Sequence variants of a minibinder against a sliding clamp protein

The site posed a problem of mixed chemistry: a binder had to cover the nonpolar side chains of several β-strands while accommodating the lysines, threonines and exposed backbone among and around them. The target was a DNA polymerase III beta sliding clamp central domain-containing protein from Morganellaceae, possibly represented here by a single domain.

Target sequence: MKLKIDKATLLAVMECMAVRDVRYYICGICFLPDGKVAGTDGHMLAYGEHDNQIDHEVILSVGKLPTKTFDHAVFDTDAGIVKLLTDEEMTVGVTLCGVIDGKHPDVTKVMKNARNTDEQLPSKIGLNAGYMAKLEKIAKYVNPKLPALQIQVKTACDAVICDIVNPHKTPVSVLIMPMRI

Starting binder, 72 residues: GIEELKRKLKERIRELLRMIDEDPELGVPERRREHILYYLGIVDKMTEEQLKGFIEAYEELIEEAKRKQRER

Predicted structure:
Amino acid sequence: MKLKIDKATLLAVMECMAVRDVRYYICGICFLPDGKVAGTDGHMLAYGEHDNQIDHEVILSVGKLPTKTFDHAVFDTDAGIVKLLTDEEMTVGVTLCGVIDGKHPDVTKVMKNARNTDEQLPSKIGLNAGYMAKLEKIAKYVNPKLPALQIQVKTACDAVICDIVNPHKTPVSVLIMPMRI
Amino acid sequence: GIEELKRKLKERIRELLRMIDEDPELGVPERRREHILYYLGIVDKMTEEQLKGFIEAYEELIEEAKRKQRER
């Protein structure tokens, strides 16, 4: 099958997917039949959208991208490749992909639960600085001119949700598990 | 067969590398050149379907490089 994904969403989910984890099923990008696509390492989650019509979850490994100068990517799961394309459909790069046989965490449920509860606002929260650096990158992929974030904080122990909105692109949300300092 | 596809892909990768090395005006960054060279080293590990897809993609990359050279 062929799965299309825009540049900003691809870069965002790749930023958060695991690398060399014993949980092999999070070492890739998860396309969902509800139109969501995600990457997570168990501590940080990027959650975006796609327009492909699929009837089941597909987990895909992806090789290093040869360029960030492209408009969208097409994963060809039968051929085991990803093409990087311009809006004019010109190929500007190629890398490998593979289908990962496993069950991805239920990222839609994780995001729903994280948004749905009564709030007690903490005076401070603990966050990994490395995840904050990734958050800046993701915000710039989505909105390079004005990389603004809307951050939801509940308690010091609850997940932090960051919404990145560009009215000219599909939205991306990022969930970050806080740390106790 | 698969050995012919491997030989063909290696030939296409080497052709693109040669074009990049001989024409700096193509503007290919060193990181991208290193990425292309990496695939030359793993051709023998690719499946038949990966070989076919990469050959098609590299032929497209070569044609685009030739188009840029002609338009100068």

All structures and binding outcomes here came from computation, and none was measured. Binder helix 3 lay across the strands, and helix 2 reached the loop holding target K64, L65 and P66. Each mutant was ranked against the parent sequence, the best design up to that point. Target residues are labelled as such, and all others belong to the binder.

Mutant 1. G53→L replaced a helix 3 glycine that only grazed target I81. The mutant scored far below the parent sequence and had no reliable bound structure. Leucine probably needed more room than the gap between helix and strand offered, and G53 was kept.

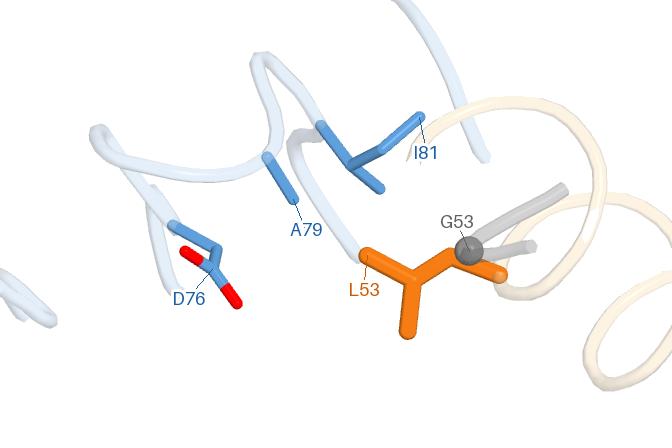
G53→L beside target D76, A79 and I81, with the old side chain in gray, the new one in orange and target residues in blue. In every panel, a dashed line is a polar contact in that particular model; only those that persist from model to model count as bonds in the text.

Mutant 2. In E49→V + E60→D, E49 had rested on target A79, while E60 had formed a salt bridge with target K83 and both packed against and hydrogen-bonded to target T91. Predicted binding was reduced, and the pair was dropped. The pose was uncertain. Valine's poor fit to helices may have contributed, but this mutant did not separate the substitutions.

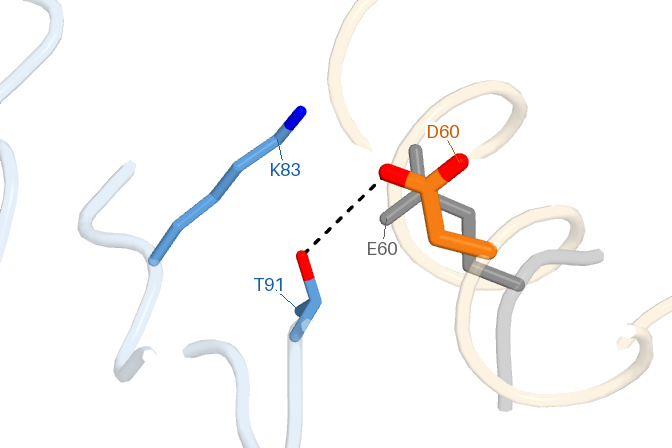
E60→D beside target K83 and T91.

Mutant 3. E60→D + L61→G shortened the glutamate that met target K83 and T91 and removed the leucine side chain lying on target V92. This mutant was predicted to bind far worse and was set aside. No dependable complex emerged, but glycine plausibly both uncovered target V92 and loosened helix 3.

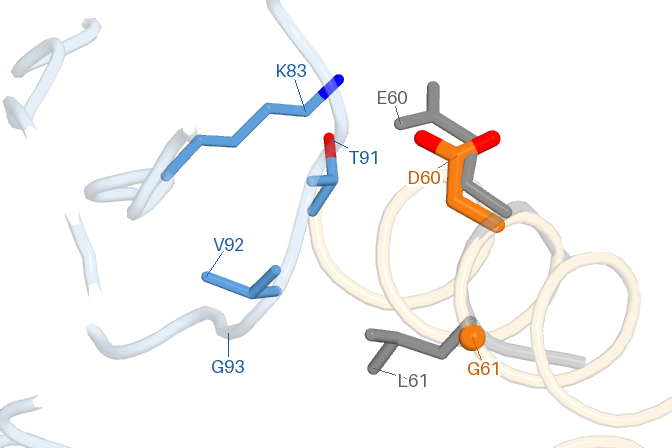
E60→D + L61→G laid onto the pose of the parent sequence, with target K83, T91, V92 and G93.

Mutant 4. H35→Q + I42→N altered helix 2, where H35 had hydrogen-bonded to the backbone of target K64 and leaned on target P66, and I42 had just brushed target L96. Predicted binding was greatly reduced, so neither was retained. The binder could not be placed with confidence. The amides may have packed less well than the ring and aliphatic chain they replaced.

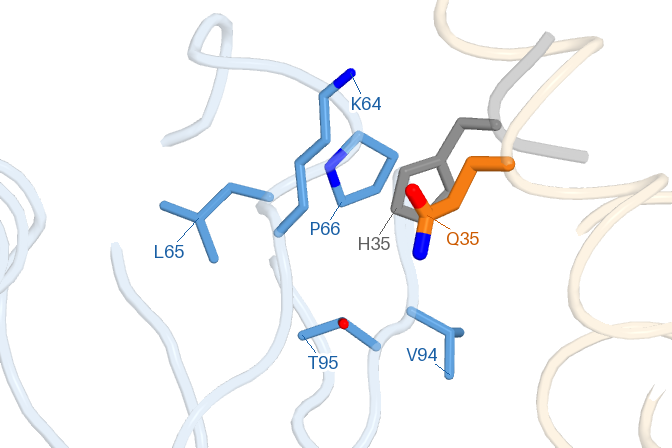
H35→Q among target K64, L65, P66, V94 and T95.

Mutant 5. Y58→F removed the hydroxyl from a helix 3 ring that lay against target V94. It scored far below the parent sequence, and tyrosine stayed. There was no trustworthy pose, and the earlier contacts did not explain the loss, since the hydroxyl had no evident partner on the target.

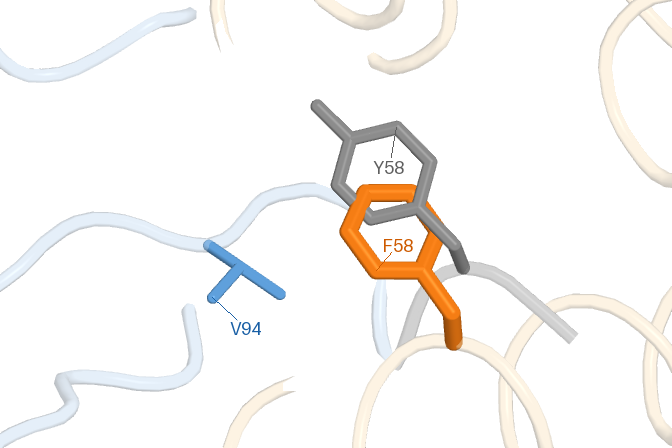
Y58→F beside target V94.

Mutant 6. E60→D alone shortened the partner of target K83 and T91 by a methylene. Predicted binding was essentially unchanged, and E60 remained. D60 kept the hydrogen bond and packing with target T91 but lost the salt bridge, while R31 lost its hydrogen bond to the backbone of target P66. The bridge thus seemed dispensable here, which pointed to V49 and G61, alone or in concert with D60, as the liabilities in mutants 2 and 3.

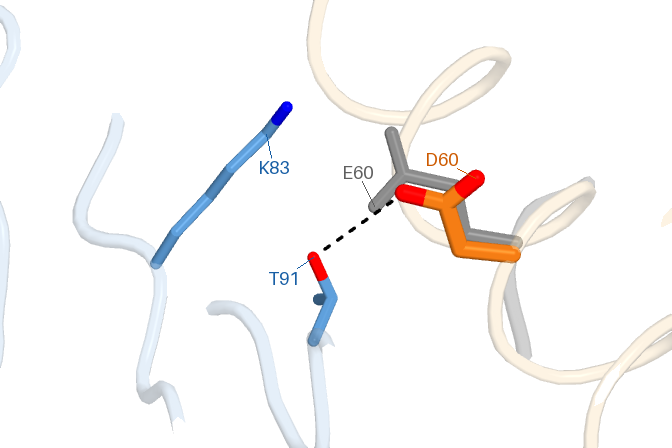
E60→D with target K83 and T91.

Mutant 7. R31→D reversed the charge of a helix 2 residue that had hydrogen-bonded to the backbone of target L65 and P66 while sitting near the positive target K64. The mutant was predicted to bind better and became the parent sequence. D31 made no persistent contact with the target. Relief of charge repulsion probably outweighed the lost hydrogen bonds.

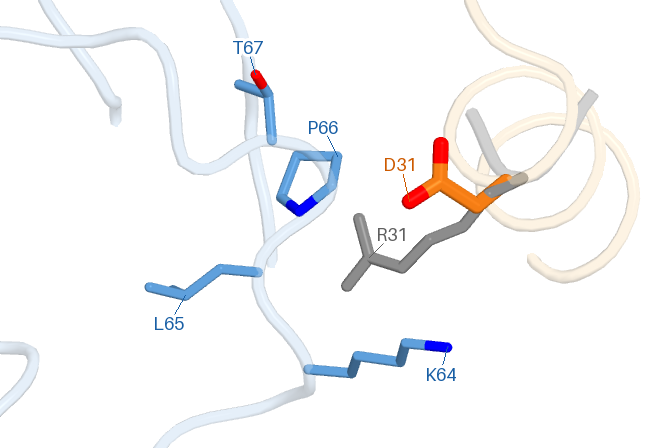
R31→D near target K64, L65, P66 and T67.

Mutant 8. E49→K + F54→Y changed the residue on target A79 and the phenylalanine seated among target I81, V94, T95 and L96. The pair scored below the parent sequence and was not kept. Both new residues preserved those contacts, and Y54 added a hydrogen bond to the backbone of target V94. Burying a hydroxyl may have cost more than that bond repaid, though this mutant alone could not exclude an effect of K49.

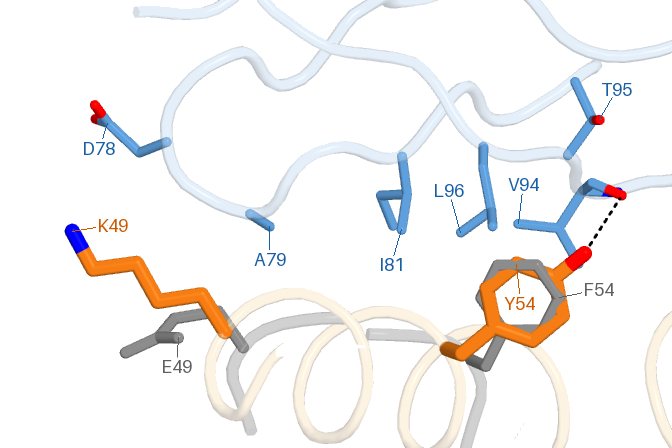
E49→K + F54→Y with target D78, A79, I81, V94, T95 and L96.

Mutant 9. E49→Y put an aromatic ring in place of the glutamate touching target A79. Predicted binding was sharply reduced, and the parent sequence stood. With no reliable pose, one possible reading was that a rigid, bulky side chain fitted poorly against this target loop.

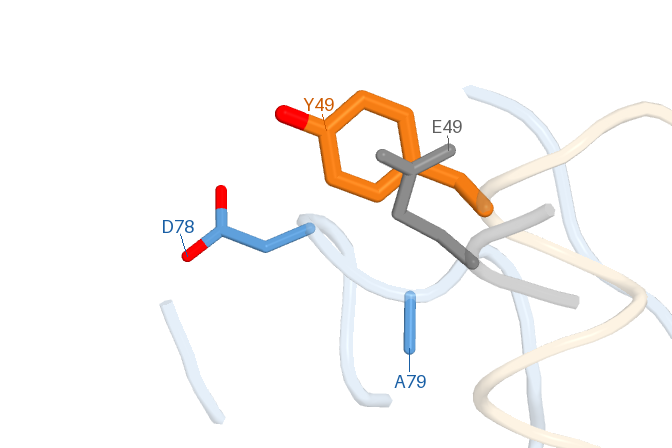
E49→Y beside target D78 and A79.

Mutant 10. H35→Q, now by itself, replaced the histidine that contacted target K64 and P66 and hydrogen-bonded to that lysine's backbone. The mutant was predicted to bind worse and was discarded. Q35 retained only the packing on target P66, suggesting that a flexible amide engaged the loop less fully than the ring had.

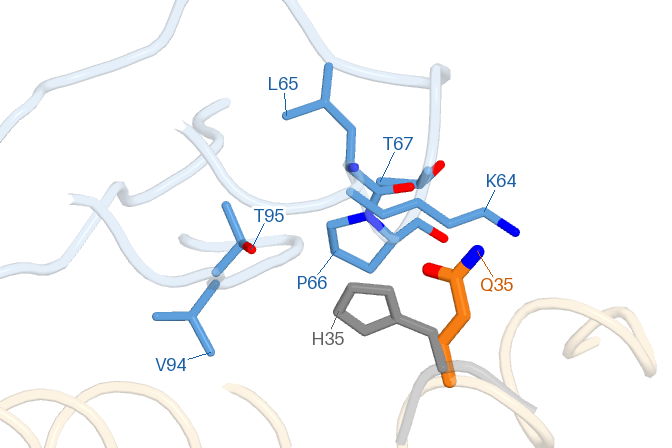
H35→Q with target K64, L65, P66, T67, V94 and T95.

Mutant 11. H35→N + Q50→E changed the same histidine along with Q50, which had packed against target G80 and L96 and shared a backbone-to-backbone hydrogen bond with target A79. The result scored far below the parent sequence, which was retained. The bound arrangement was unresolved. Asparagine may have been too short and polar for the loop, or E50 may have brought charge into a partly buried spot.

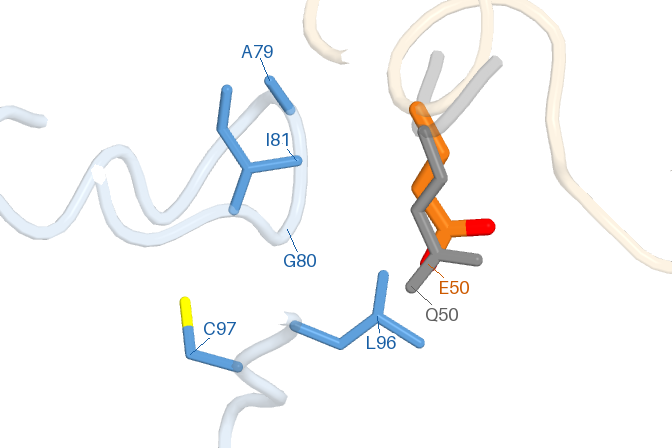
Q50→E among target A79, G80, I81, L96 and C97.

Mutant 12. E56→Q neutralized a helix 3 glutamate that formed a salt bridge with target K83. It scored about level with the parent sequence and was not adopted. Q56 hardly reached the lysine. This bridge apparently mattered little, at least while E60 was available to pair with target K83.

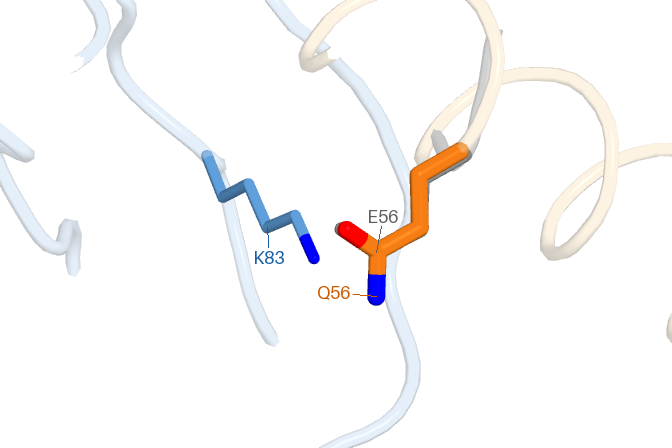
E56→Q beside target K83.

Mutant 13. F54→A + E60→D removed the ring lying on target I81, V94, T95 and L96 and shortened the acid at target K83 and T91. Predicted binding was greatly reduced, and the pair was rejected. No credible pose was obtained. Because D60 had been tolerated in the starting design, the likelier cause was a gap left in the nonpolar center of the interface.

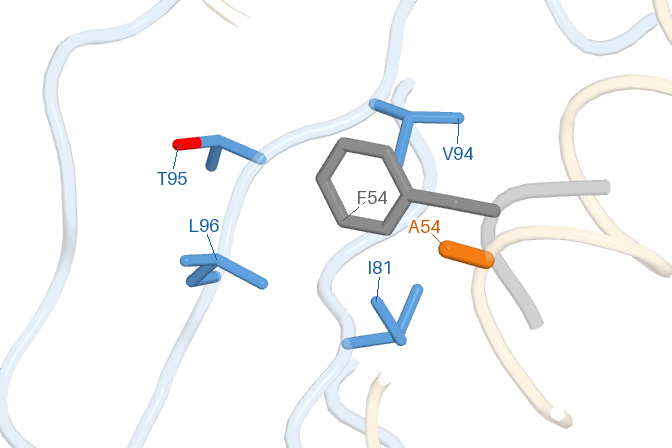
F54→A among target I81, V94, T95 and L96.

Mutant 14. E56→D + E60→Y altered both glutamates that paired with target K83, including the one hydrogen-bonded to target T91. This mutant was predicted to bind far worse and went no further. D56 had no lasting target contact, and Y60 merely packed against target T91. Losing all charge pairing with the lysine, losing the hydrogen bond, or adding the ring's bulk could each have contributed.

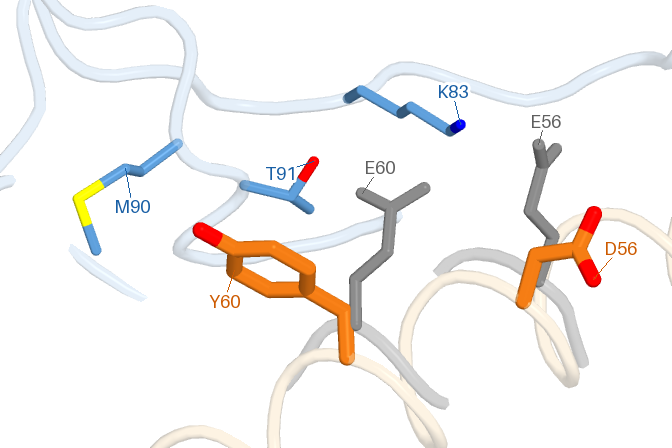
E56→D + E60→Y with target K83, M90 and T91.

Mutant 15. E60→F exchanged the acid at target K83 and T91 for a nonpolar ring, leaving E56 intact. It scored far below the parent sequence, so E60 stayed. Its placement was uncertain, but the contrast with aspartate suggested that this position suited a compact polar group able to hydrogen-bond to target T91.

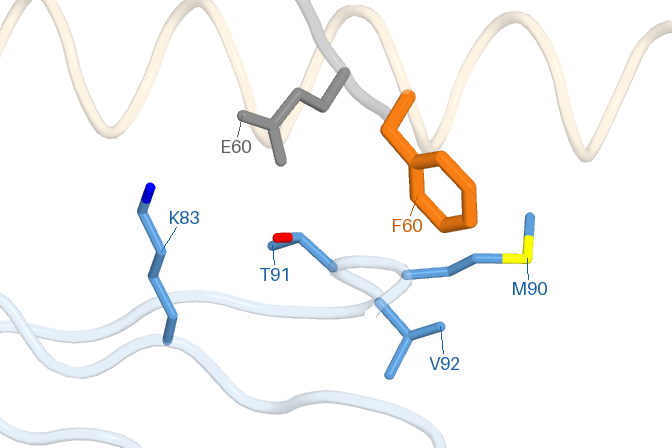
E60→F with target K83, M90, T91 and V92.

Mutant 16. E49→K alone reversed the charge of the residue resting on target A79. Predicted binding was about the same, and the parent sequence was kept. K49 still touched the alanine. Elsewhere, R32 traded its hydrogen bond with the backbone of target V92 for one with target T67, and Y39 left target L96 and took over from H35 in bonding to the backbone of target K64. Position 49 appeared to accept a long, flexible side chain of either charge, making Y54 the more probable liability in mutant 8.

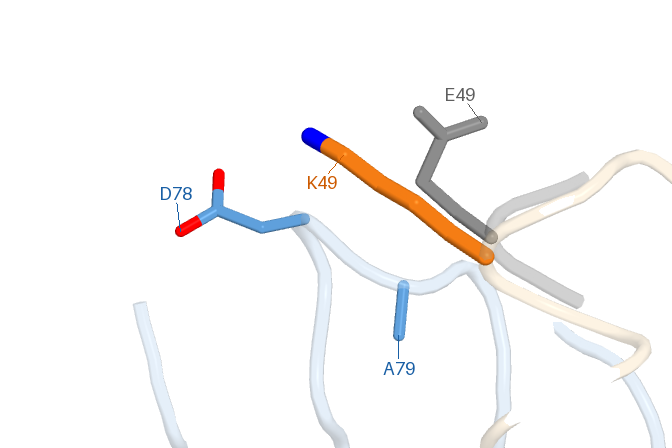
E49→K beside target D78 and A79.

Mutant 17. H35→I + L61→M replaced the histidine at target K64 and P66 and the leucine lying on target T91 and V92. Predicted binding was improved, and this became the parent sequence. I35 gave up the backbone hydrogen bond but packed across target K64, L65 and P66, while M61 extended the leucine's contacts to target G93. In addition, Y38 met target K64, Y39 hydrogen-bonded to that lysine's backbone, and M46 reached target L96. Broader packing probably explained the gain, although neither substitution was tested alone.

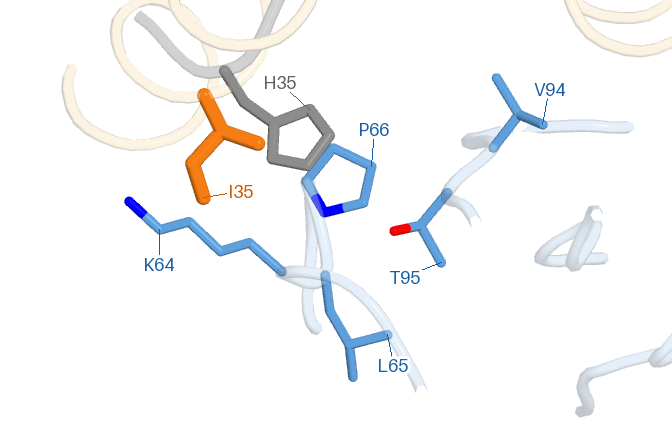
H35→I among target K64, L65, P66, V94 and T95.

Mutant 18. M61→F + E64→F placed rings where methionine had covered target T91, V92 and G93 and glutamate had touched target M90. The mutant was predicted to bind far worse, and neither substitution was carried forward. It gave no dependable pose. Rigid rings a helical turn apart may have crowded this end of the site, but their separate effects were unknown.

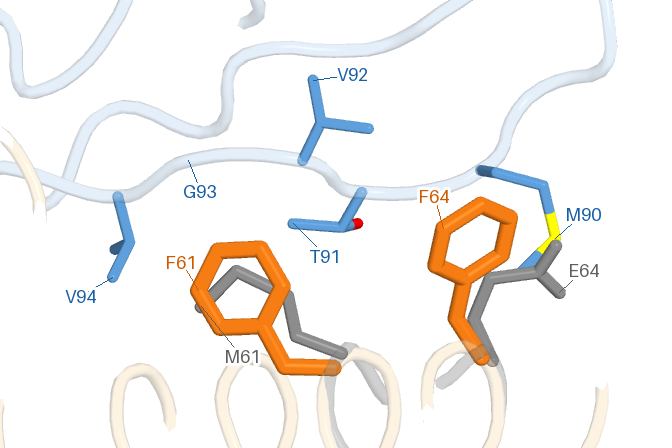
M61→F + E64→F with target M90, T91, V92, G93 and V94.

The highest-ranked design was mutant 17, which carried R31→D + H35→I + L61→M and was predicted to bind far better than the starting binder.

Final sequence: GIEELKRKLKERIRELLRMIDEDPELGVPEDRREIILYYLGIVDKMTEEQLKGFIEAYEEMIEEAKRKQRER

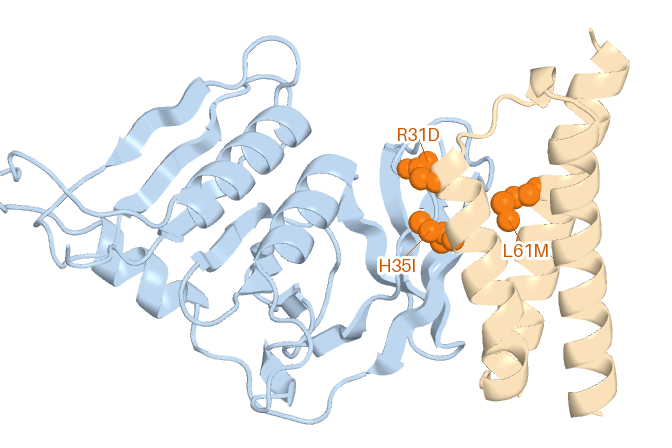
The whole final complex, with the target in pale blue, the binder in pale orange and the side chains that differ from the start as orange spheres.

For this target, the predictions favored a closely fitting nonpolar center on helix 3. That meant phenylalanine at 54 against target I81, V94, T95 and L96, glycine at 53 where the helix passed target I81, and tyrosine at 58 on target V94. Y39 and Q50 flanked this center with packing and hydrogen bonds, though their individual worth was not established. Isoleucine at 35 on the target K64–P66 loop and methionine at 61 along target T91–G93 were favored as a pair.

At the rim, the predictions favored aspartate over arginine at 31, near target K64, and an acid at 60 that could hydrogen-bond to target T91. Position 49 accepted glutamate or lysine, and either salt bridge to target K83 could be spared singly. They disfavored leucine at 53, phenylalanine at 58 and aromatic rings at 49 or 60. On the less direct evidence of paired substitutions, they also argued against shrinking or hydroxylating F54, putting glycine at 61, and placing rings at both 61 and 64.